The target is a bacterial four-helix bundle protein with this sequence: MTPQELRARTKRFAIDIVKIARSVPREWYVRVIGGQLLRAGTAVAANYRVCCRARSDREFCAKMGVVVEESDESQLWLELLAVAHSRMNTSEYRRVMKEAAELTAIFTASHSTAKANLQRRARERVRKRSQNAQGSSS

The starting design is a 69-residue minibinder: SAVAEVRDEVRDLLRTAPGSGDPEAVIERGRAIRREVRWLIRTGPESALPELLILHQQLDEAIAAAEAR

Predicted structure:
Amino acid sequence: MTPQELRARTKRFAIDIVKIARSVPREWYVRVIGGQLLRAGTAVAANYRVCCRARSDREFCAKMGVVVEESDESQLWLELLAVAHSRMNTSEYRRVMKEAAELTAIFTASHSTAKANLQRRARERVRKRSQNAQGSSS
Amino acid sequence: SAVAEVRDEVRDLLRTAPGSGDPEAVIERGRAIRREVRWLIRTGPESALPELLILHQQLDEAIAAAEAR
């Protein structure tokens, strides 16, 4: 999946989250969860766009961690809303819940790859310093 | 308990964040605590859920305030 396709997919997800948040009943506990869903779900799209503009592997890894956090959080709020107000648990709602899980999986895999790349580069820098020290000081 | 520890971390963050000269550190710490709160929402006692939701909302507000600085 290309970054352009994933930007469009996260934007569609954010729009779906806005629609769900607007439909939340007014009971205090449902409104609290709905408000948090709105923030987290829209933040997925916003922060993924920041990832696409990252200028270093370190920056990409850090921002991807935020995207993972926001997508996982969105998934949690959707699960709680389905329990708290079962009439929201329509087939369209379940589609959005499935999308949250899929996005979380995609971003978790991308974040794991980014972390592995940073760790590999760090180990290579240590190895090169050890080689230089052995060559010049012993 | 784990809930009490998180409550104390949130209180400390809320106390120190407005006077911090490093809003990015506040954001990073706030996000770390927020992850702990979410974990407790998933795994902790149902009786703690109302407080954990309030703590999460307070963290959202603190993070947003730091982002605006």

The site lies on the target's helices. It combines nonpolar residues (W28, V32, I33, V66, L76, W77, L80), an acidic patch (E69, D72, E73), the polar Q36 and the basic R39. The binder faces it with helices 2 and 3. All structures and binding changes here are a computer model's predictions, not observations. Each variant makes one substitution in the incumbent, the best design so far, and is compared with it.

Q: What does A62V do in the binder's helix 3?

A: It is predicted to be harmless, leaving the design about level. Neither alanine nor the larger valine keeps steady contact with the target, which probably explains the indifference. The starting design remains the incumbent.

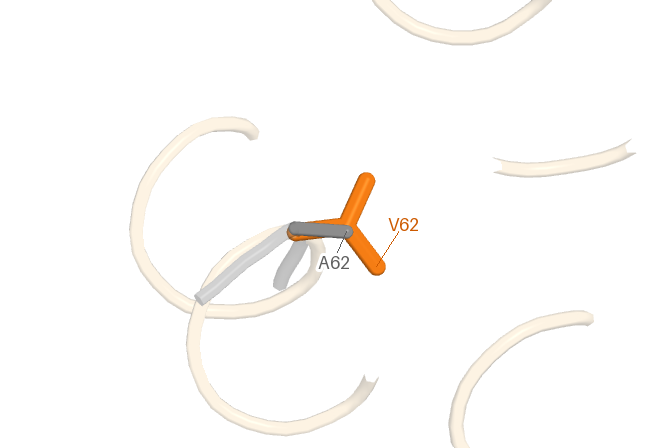
A62V has no target residue near enough to draw; close-ups show the old side chain in gray, the new one in orange and target residues in blue. These views use one predicted model apiece and draw its polar contacts as dashes; some don't hold up in repeat predictions, and the text doesn't count them.

Q: How does L53E, also in helix 3, fare?

A: This substitution is predicted to be harmful. L53 rests against the target's I33 and W77 and has a backbone hydrogen bond to Q36. With glutamate, the binder cannot be placed reliably, plausibly because a charge is costly to bury against nonpolar side chains. Leucine stays.

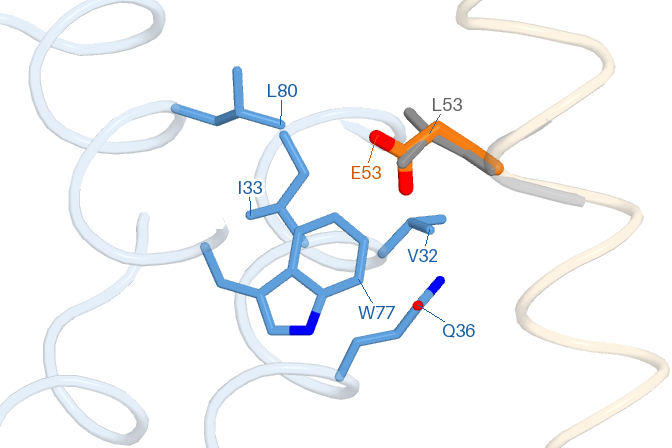
L53E, overlaid on the earlier design's pose, with the target's V32, I33, Q36, W77 and L80.

Q: What comes of R38M in helix 2?

A: The swap is predicted to be harmless. R38 forms salt bridges with the target's D72 and E73 and lies against E73 and L76. Methionine gives up the bridges but keeps that packing and adds W77, while binder I41 loses touch with L76 and binder H56 with E73. Gains and losses seem to cancel, and the incumbent is unchanged.

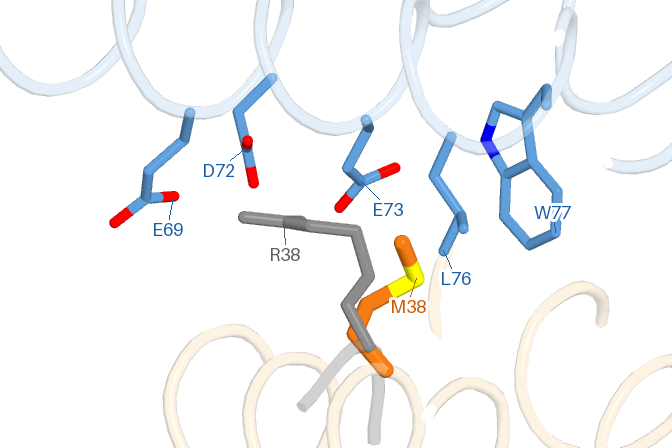
R38M beside the target's E69, D72, E73, L76 and W77.

Q: And R38W?

A: Tryptophan is predicted to be harmful, and the binder's placement becomes uncertain. Methionine is also uncharged, so lost salt bridges are an unlikely sole cause. A slim, flexible chain may fit along the target's E73 and L76 where a broad, rigid ring does not. R38 is retained.

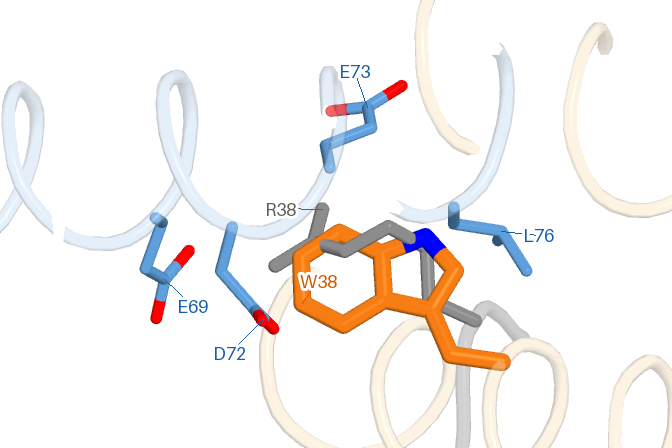
R38W with target residues E69, D72, E73 and L76.

Q: What is the effect of E61F in helix 3?

A: It is predicted to be helpful, and this variant becomes the incumbent. Neither glutamate nor phenylalanine touches the target consistently, so the contacts do not explain the gain. An indirect effect through the binder's fold or overall charge is possible.

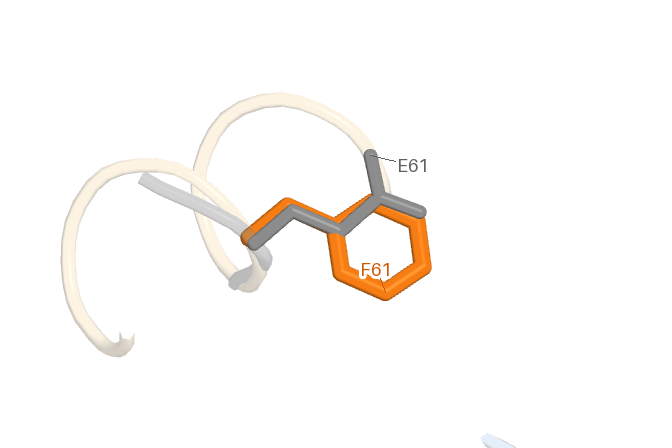
E61F, with no target residue close enough to be drawn.

Q: What happens with L53Y?

A: The change is predicted to be very harmful. Leucine's fit against the target's I33 and W77 gives way to a complex with no dependable arrangement. Tyrosine's ring and hydroxyl may be too bulky and too polar for this spot. The incumbent stands.

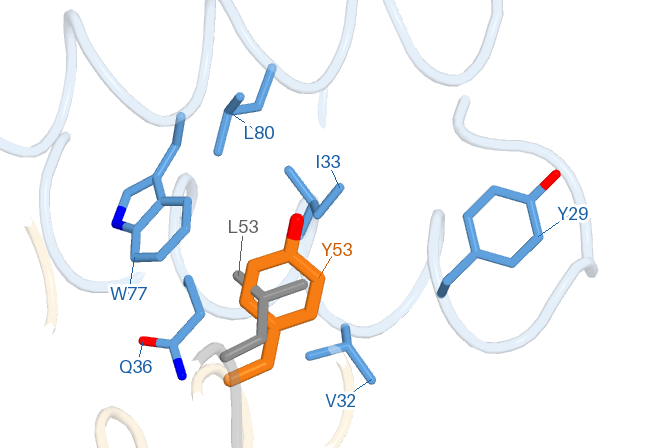
L53Y among the target's Y29, V32, I33, Q36, W77 and L80.

Q: What about L53S?

A: Serine, too, is predicted to be very harmful, again leaving the binding geometry unresolved. Small and polar, it offers little surface to the target's I33 and W77. The variants so far suggest that this position needs a nonpolar side chain of moderate size, and leucine is kept.

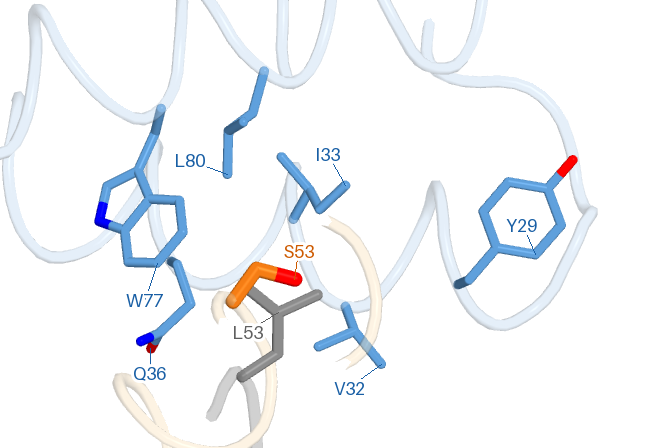
L53S shown with Y29, V32, I33, Q36, W77 and L80 of the target.

Q: How does R31E in helix 2 turn out?

A: This charge reversal is predicted to be very harmful. R31 leans on the target's V66, whereas the glutamate variant cannot be docked with any certainty. The shorter chain may miss V66, and its negative charge may be repelled by the target's nearby E69. It is discarded.

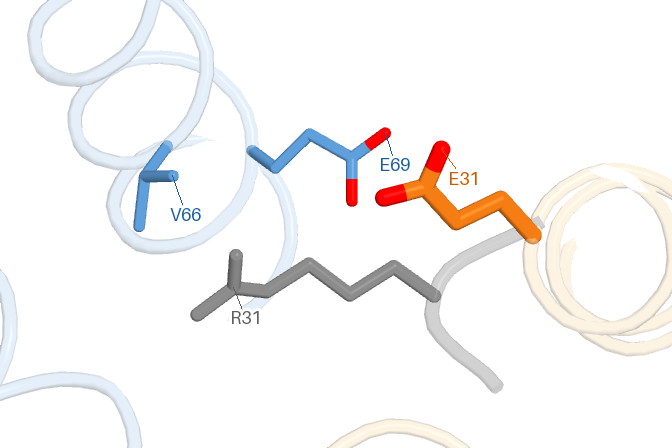
R31E near the target's V66 and E69.

Q: What does R34L do, a turn further along helix 2?

A: Leucine here is predicted to be very harmful. In the incumbent, R34 forms salt bridges with the target's E70 and E73 but also sits near the like-charged R39. The variant has no trustworthy pose, so it is unclear whether the harm comes from removing arginine or from putting a branched, oily group among charges. The incumbent is unchanged.

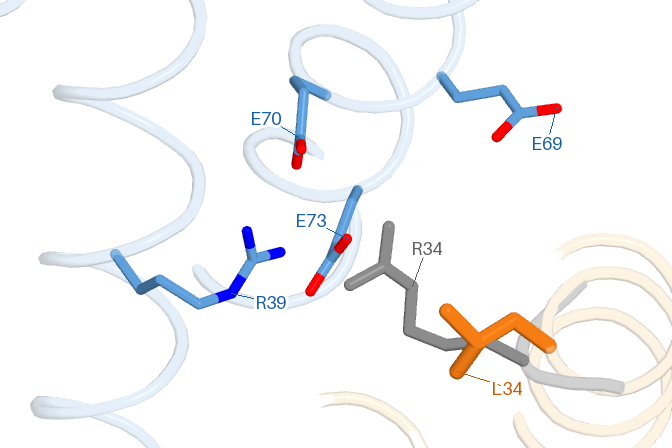
R34L with the target's R39, E69, E70 and E73.

Q: What follows from R42L in helix 2?

A: It is predicted to be very harmful. R42 pairs with the target's D72 and rests on L76, and with leucine the model cannot settle on a binding mode. Although leucine could in principle suit L76, it lacks arginine's reach and positive charge, which may matter beside an acidic patch. R42 stays.

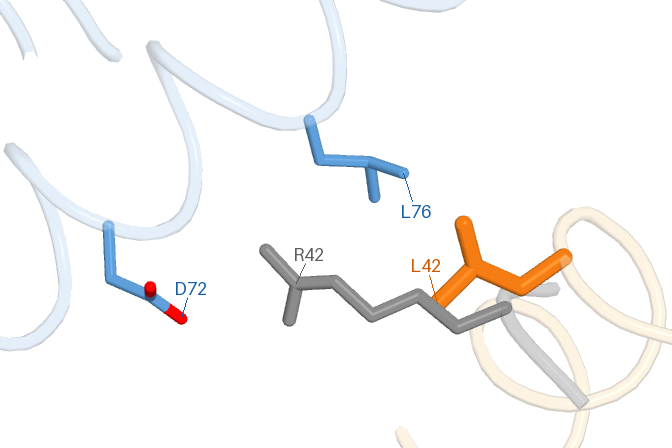
R42L next to target residues D72 and L76.

Q: And R42N?

A: Asparagine is likewise predicted to be very harmful, with the binder's position again in doubt. It can form hydrogen bonds, but it is short and neutral, so polarity alone seems a poor replacement for arginine at the target's D72 and L76. The variant is dropped.

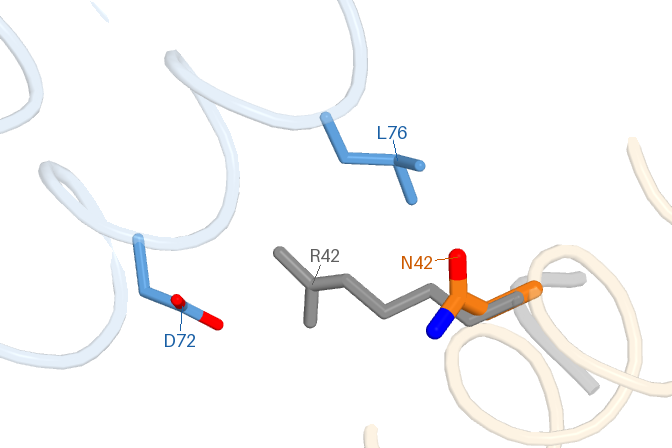
R42N beside the target's D72 and L76.

Q: How does R31H compare with the incumbent?

A: This substitution is predicted to be very harmful. Histidine makes a hydrogen bond to the target's E69 but loses arginine's contact with V66. Like glutamate, it is shorter than arginine and lacks a dependable positive charge, so length, charge or both may count here. R31 remains.

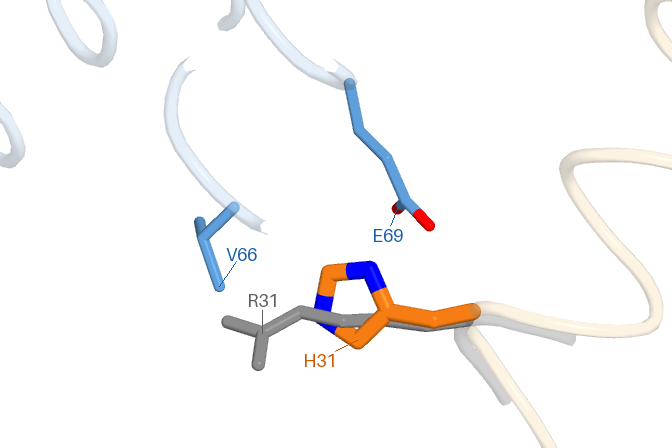
R31H with V66 and E69 of the target.

Q: What does D60S do in helix 3?

A: Serine is predicted to be helpful. D60 lies against the target's R39 and forms a salt bridge with it, but is also close to the like-charged E73. S60 only grazes Q36 and R39, and binder Q57 now settles against Q36. Relief of repulsion, perhaps with that new contact, appears to outweigh the lost bridge. The variant, carrying F61 and S60, becomes the incumbent.

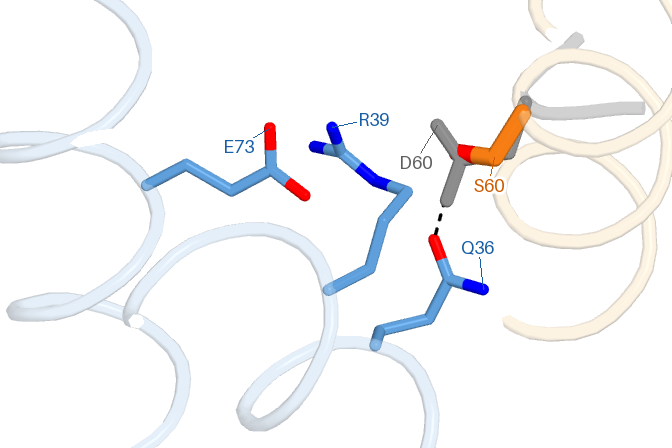
D60S with the target's Q36, R39 and E73.

Q: What is the result of Q57I in helix 3?

A: It is predicted to be harmful. Q57 touches the target's V32 and Q36, while isoleucine keeps only Q36. Elsewhere, binder I41 gains the target's L80 and binder R42 a salt bridge to E79, but binder R31, R34 and P50 lose V66, E70 and W28, respectively. Such scattered changes suggest that the binder shifts into a poorer fit. Glutamine is retained.

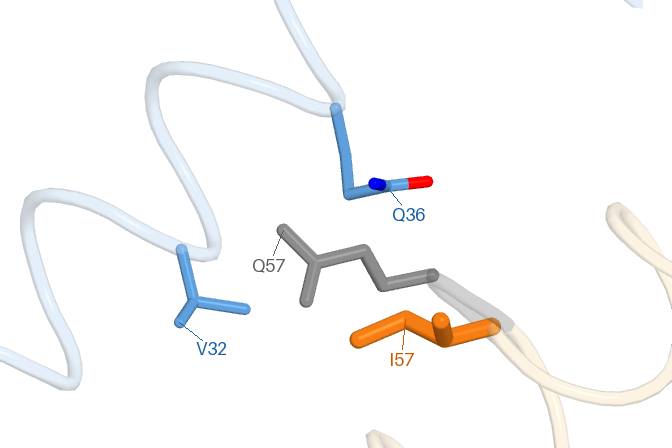
Q57I against the target's V32 and Q36.

Q: What happens with R34G?

A: Glycine is predicted to be helpful, and the variant takes over as incumbent. Arginine's salt bridge with the target's E70 disappears, as does its closeness to the positive R39. G34 makes no lasting contact, and binder H56 and Q57 stop resting on E73 and Q36, respectively. Less repulsion may contribute, but leucine also removes the charge and fares badly, so freeing space may matter too. The comparison is imperfect because R34L predates D60S.

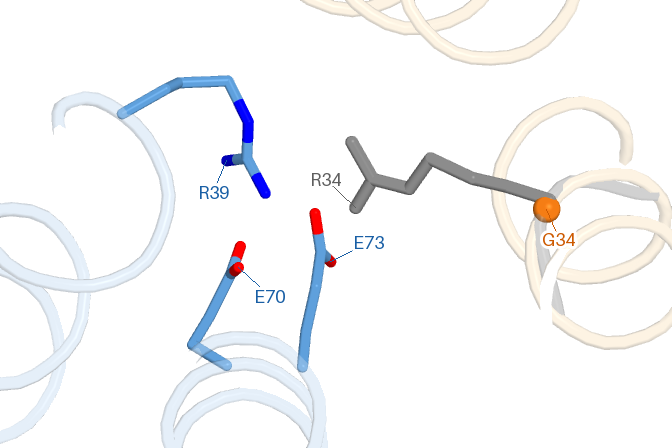
R34G near target residues R39, E70 and E73.

Q: What about R42K?

A: Lysine is predicted to be harmless. It still lies against the target's L76, although the salt bridge with D72 is gone. Set beside leucine and asparagine, this suggests that a long, positively charged chain matters more than that particular bridge. With no clear gain, the incumbent keeps R42.

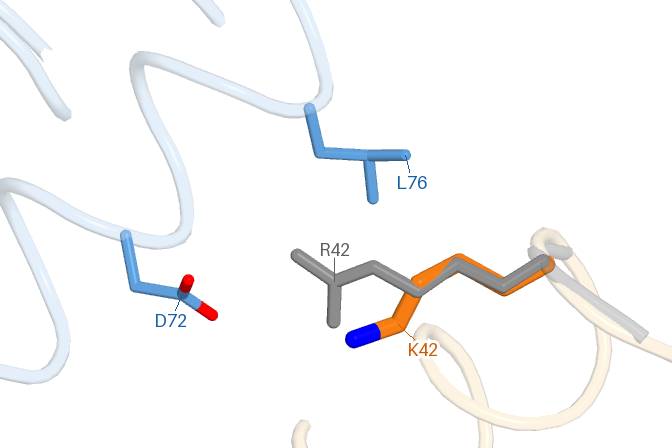
R42K with the target's D72 and L76.

Q: How does I41M in helix 2 fare?

A: The swap is predicted to be harmful. I41 fits against both L76 and W77 of the target. Methionine keeps only W77, and binder L53 loses its own contact with that tryptophan. Isoleucine's compact, branched shape seems to hold this nonpolar cluster together better, and it stays.

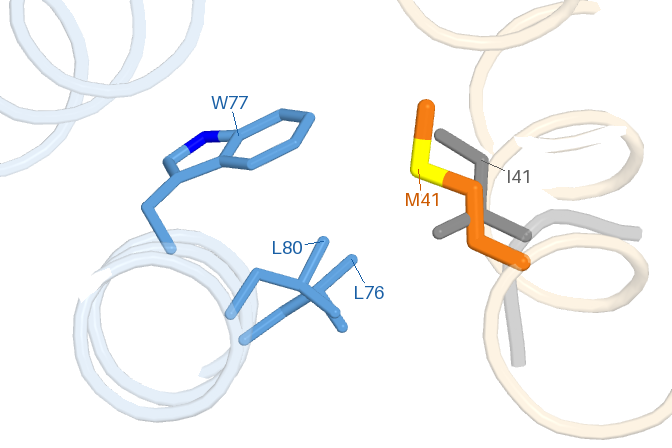
I41M beside L76, W77 and L80 of the target.

Q: What comes of R35Y in helix 2?

A: Tyrosine is predicted to be harmful. R35 runs alongside the target's E69 and forms a salt bridge with it, whereas Y35 finds no stable partner. Losing both the charge pairing and the packing probably accounts for the decline. R35 is kept.

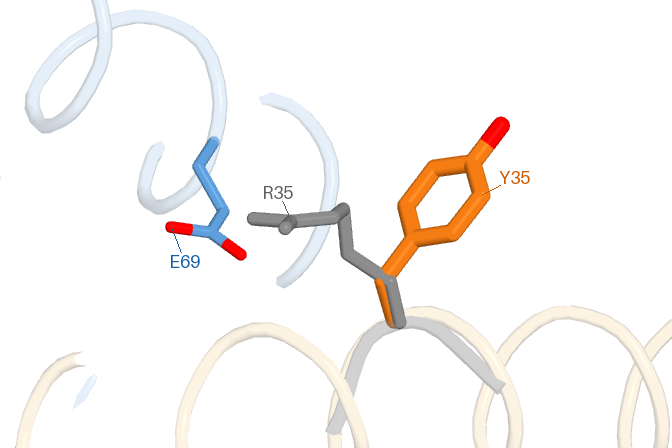
R35Y with the target's E69.

Q: What does L53V do?

A: It is predicted to be harmless. Valine exchanges the target's I33 and W77 for Y29 and makes a backbone hydrogen bond to Q36. Binder R38 gains a salt bridge with E69, and binder Q57 gains packing and a backbone hydrogen bond with Q36, while binder S60 loses its hydrogen bond to Q36. The interface seems able to adjust to a smaller aliphatic residue, but the incumbent keeps leucine.

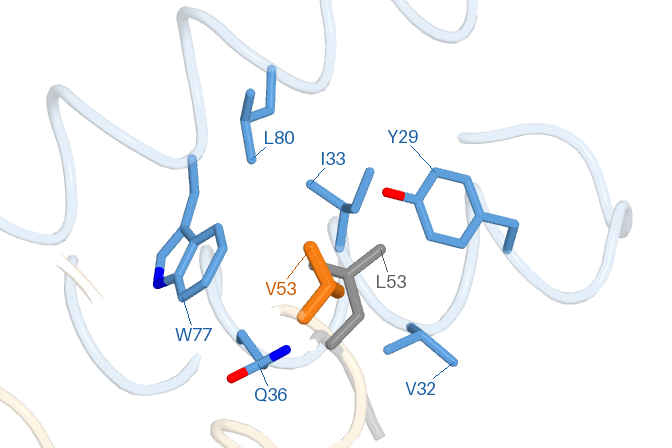
L53V among target residues Y29, V32, I33, Q36, W77 and L80.

The best design overall carries E61F, D60S and R34G. It is predicted to be a large improvement on the start, and its interface is modelled with confidence.

Its sequence is: SAVAEVRDEVRDLLRTAPGSGDPEAVIERGRAIGREVRWLIRTGPESALPELLILHQQLSFAIAAAEAR

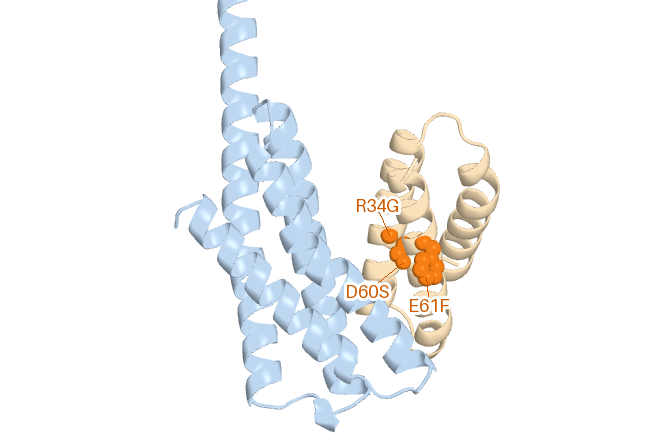
The whole final complex, with the target in pale blue, the binder in pale orange and the side chains that differ from the start as orange spheres.

For this target, the predictions favor a nonpolar core flanked by long, positive side chains. In the core, binder I41 meets the target's L76 and W77, and binder L53 meets I33 and W77. Isoleucine is preferred to methionine at 41, and leucine or valine to charged, polar or aromatic residues at 53. Along helix 2, the model favors arginine at 31 against the target's V66, arginine at 35 paired with E69, and arginine or lysine at 42 beside D72 and L76. Position 38, over the target's E73 and L76, accepts arginine or methionine but not tryptophan.

On helix 3, binder H56 and S60 form hydrogen bonds to the target's Q36, and binder Q57 rests on V32, where glutamine is preferred to isoleucine. Binder P50 and I54 cover the target's W28, though neither they nor H56 are varied. Phenylalanine at 61 is favored for reasons the contacts leave open.

The predictions argue against shorter replacements for the arginines at 31 and 42. They also caution against keeping a salt bridge when the same side chain sits near a like charge: around the target's R39 and E73, small neutral residues, glycine at binder position 34 and serine at 60, are expected to do better.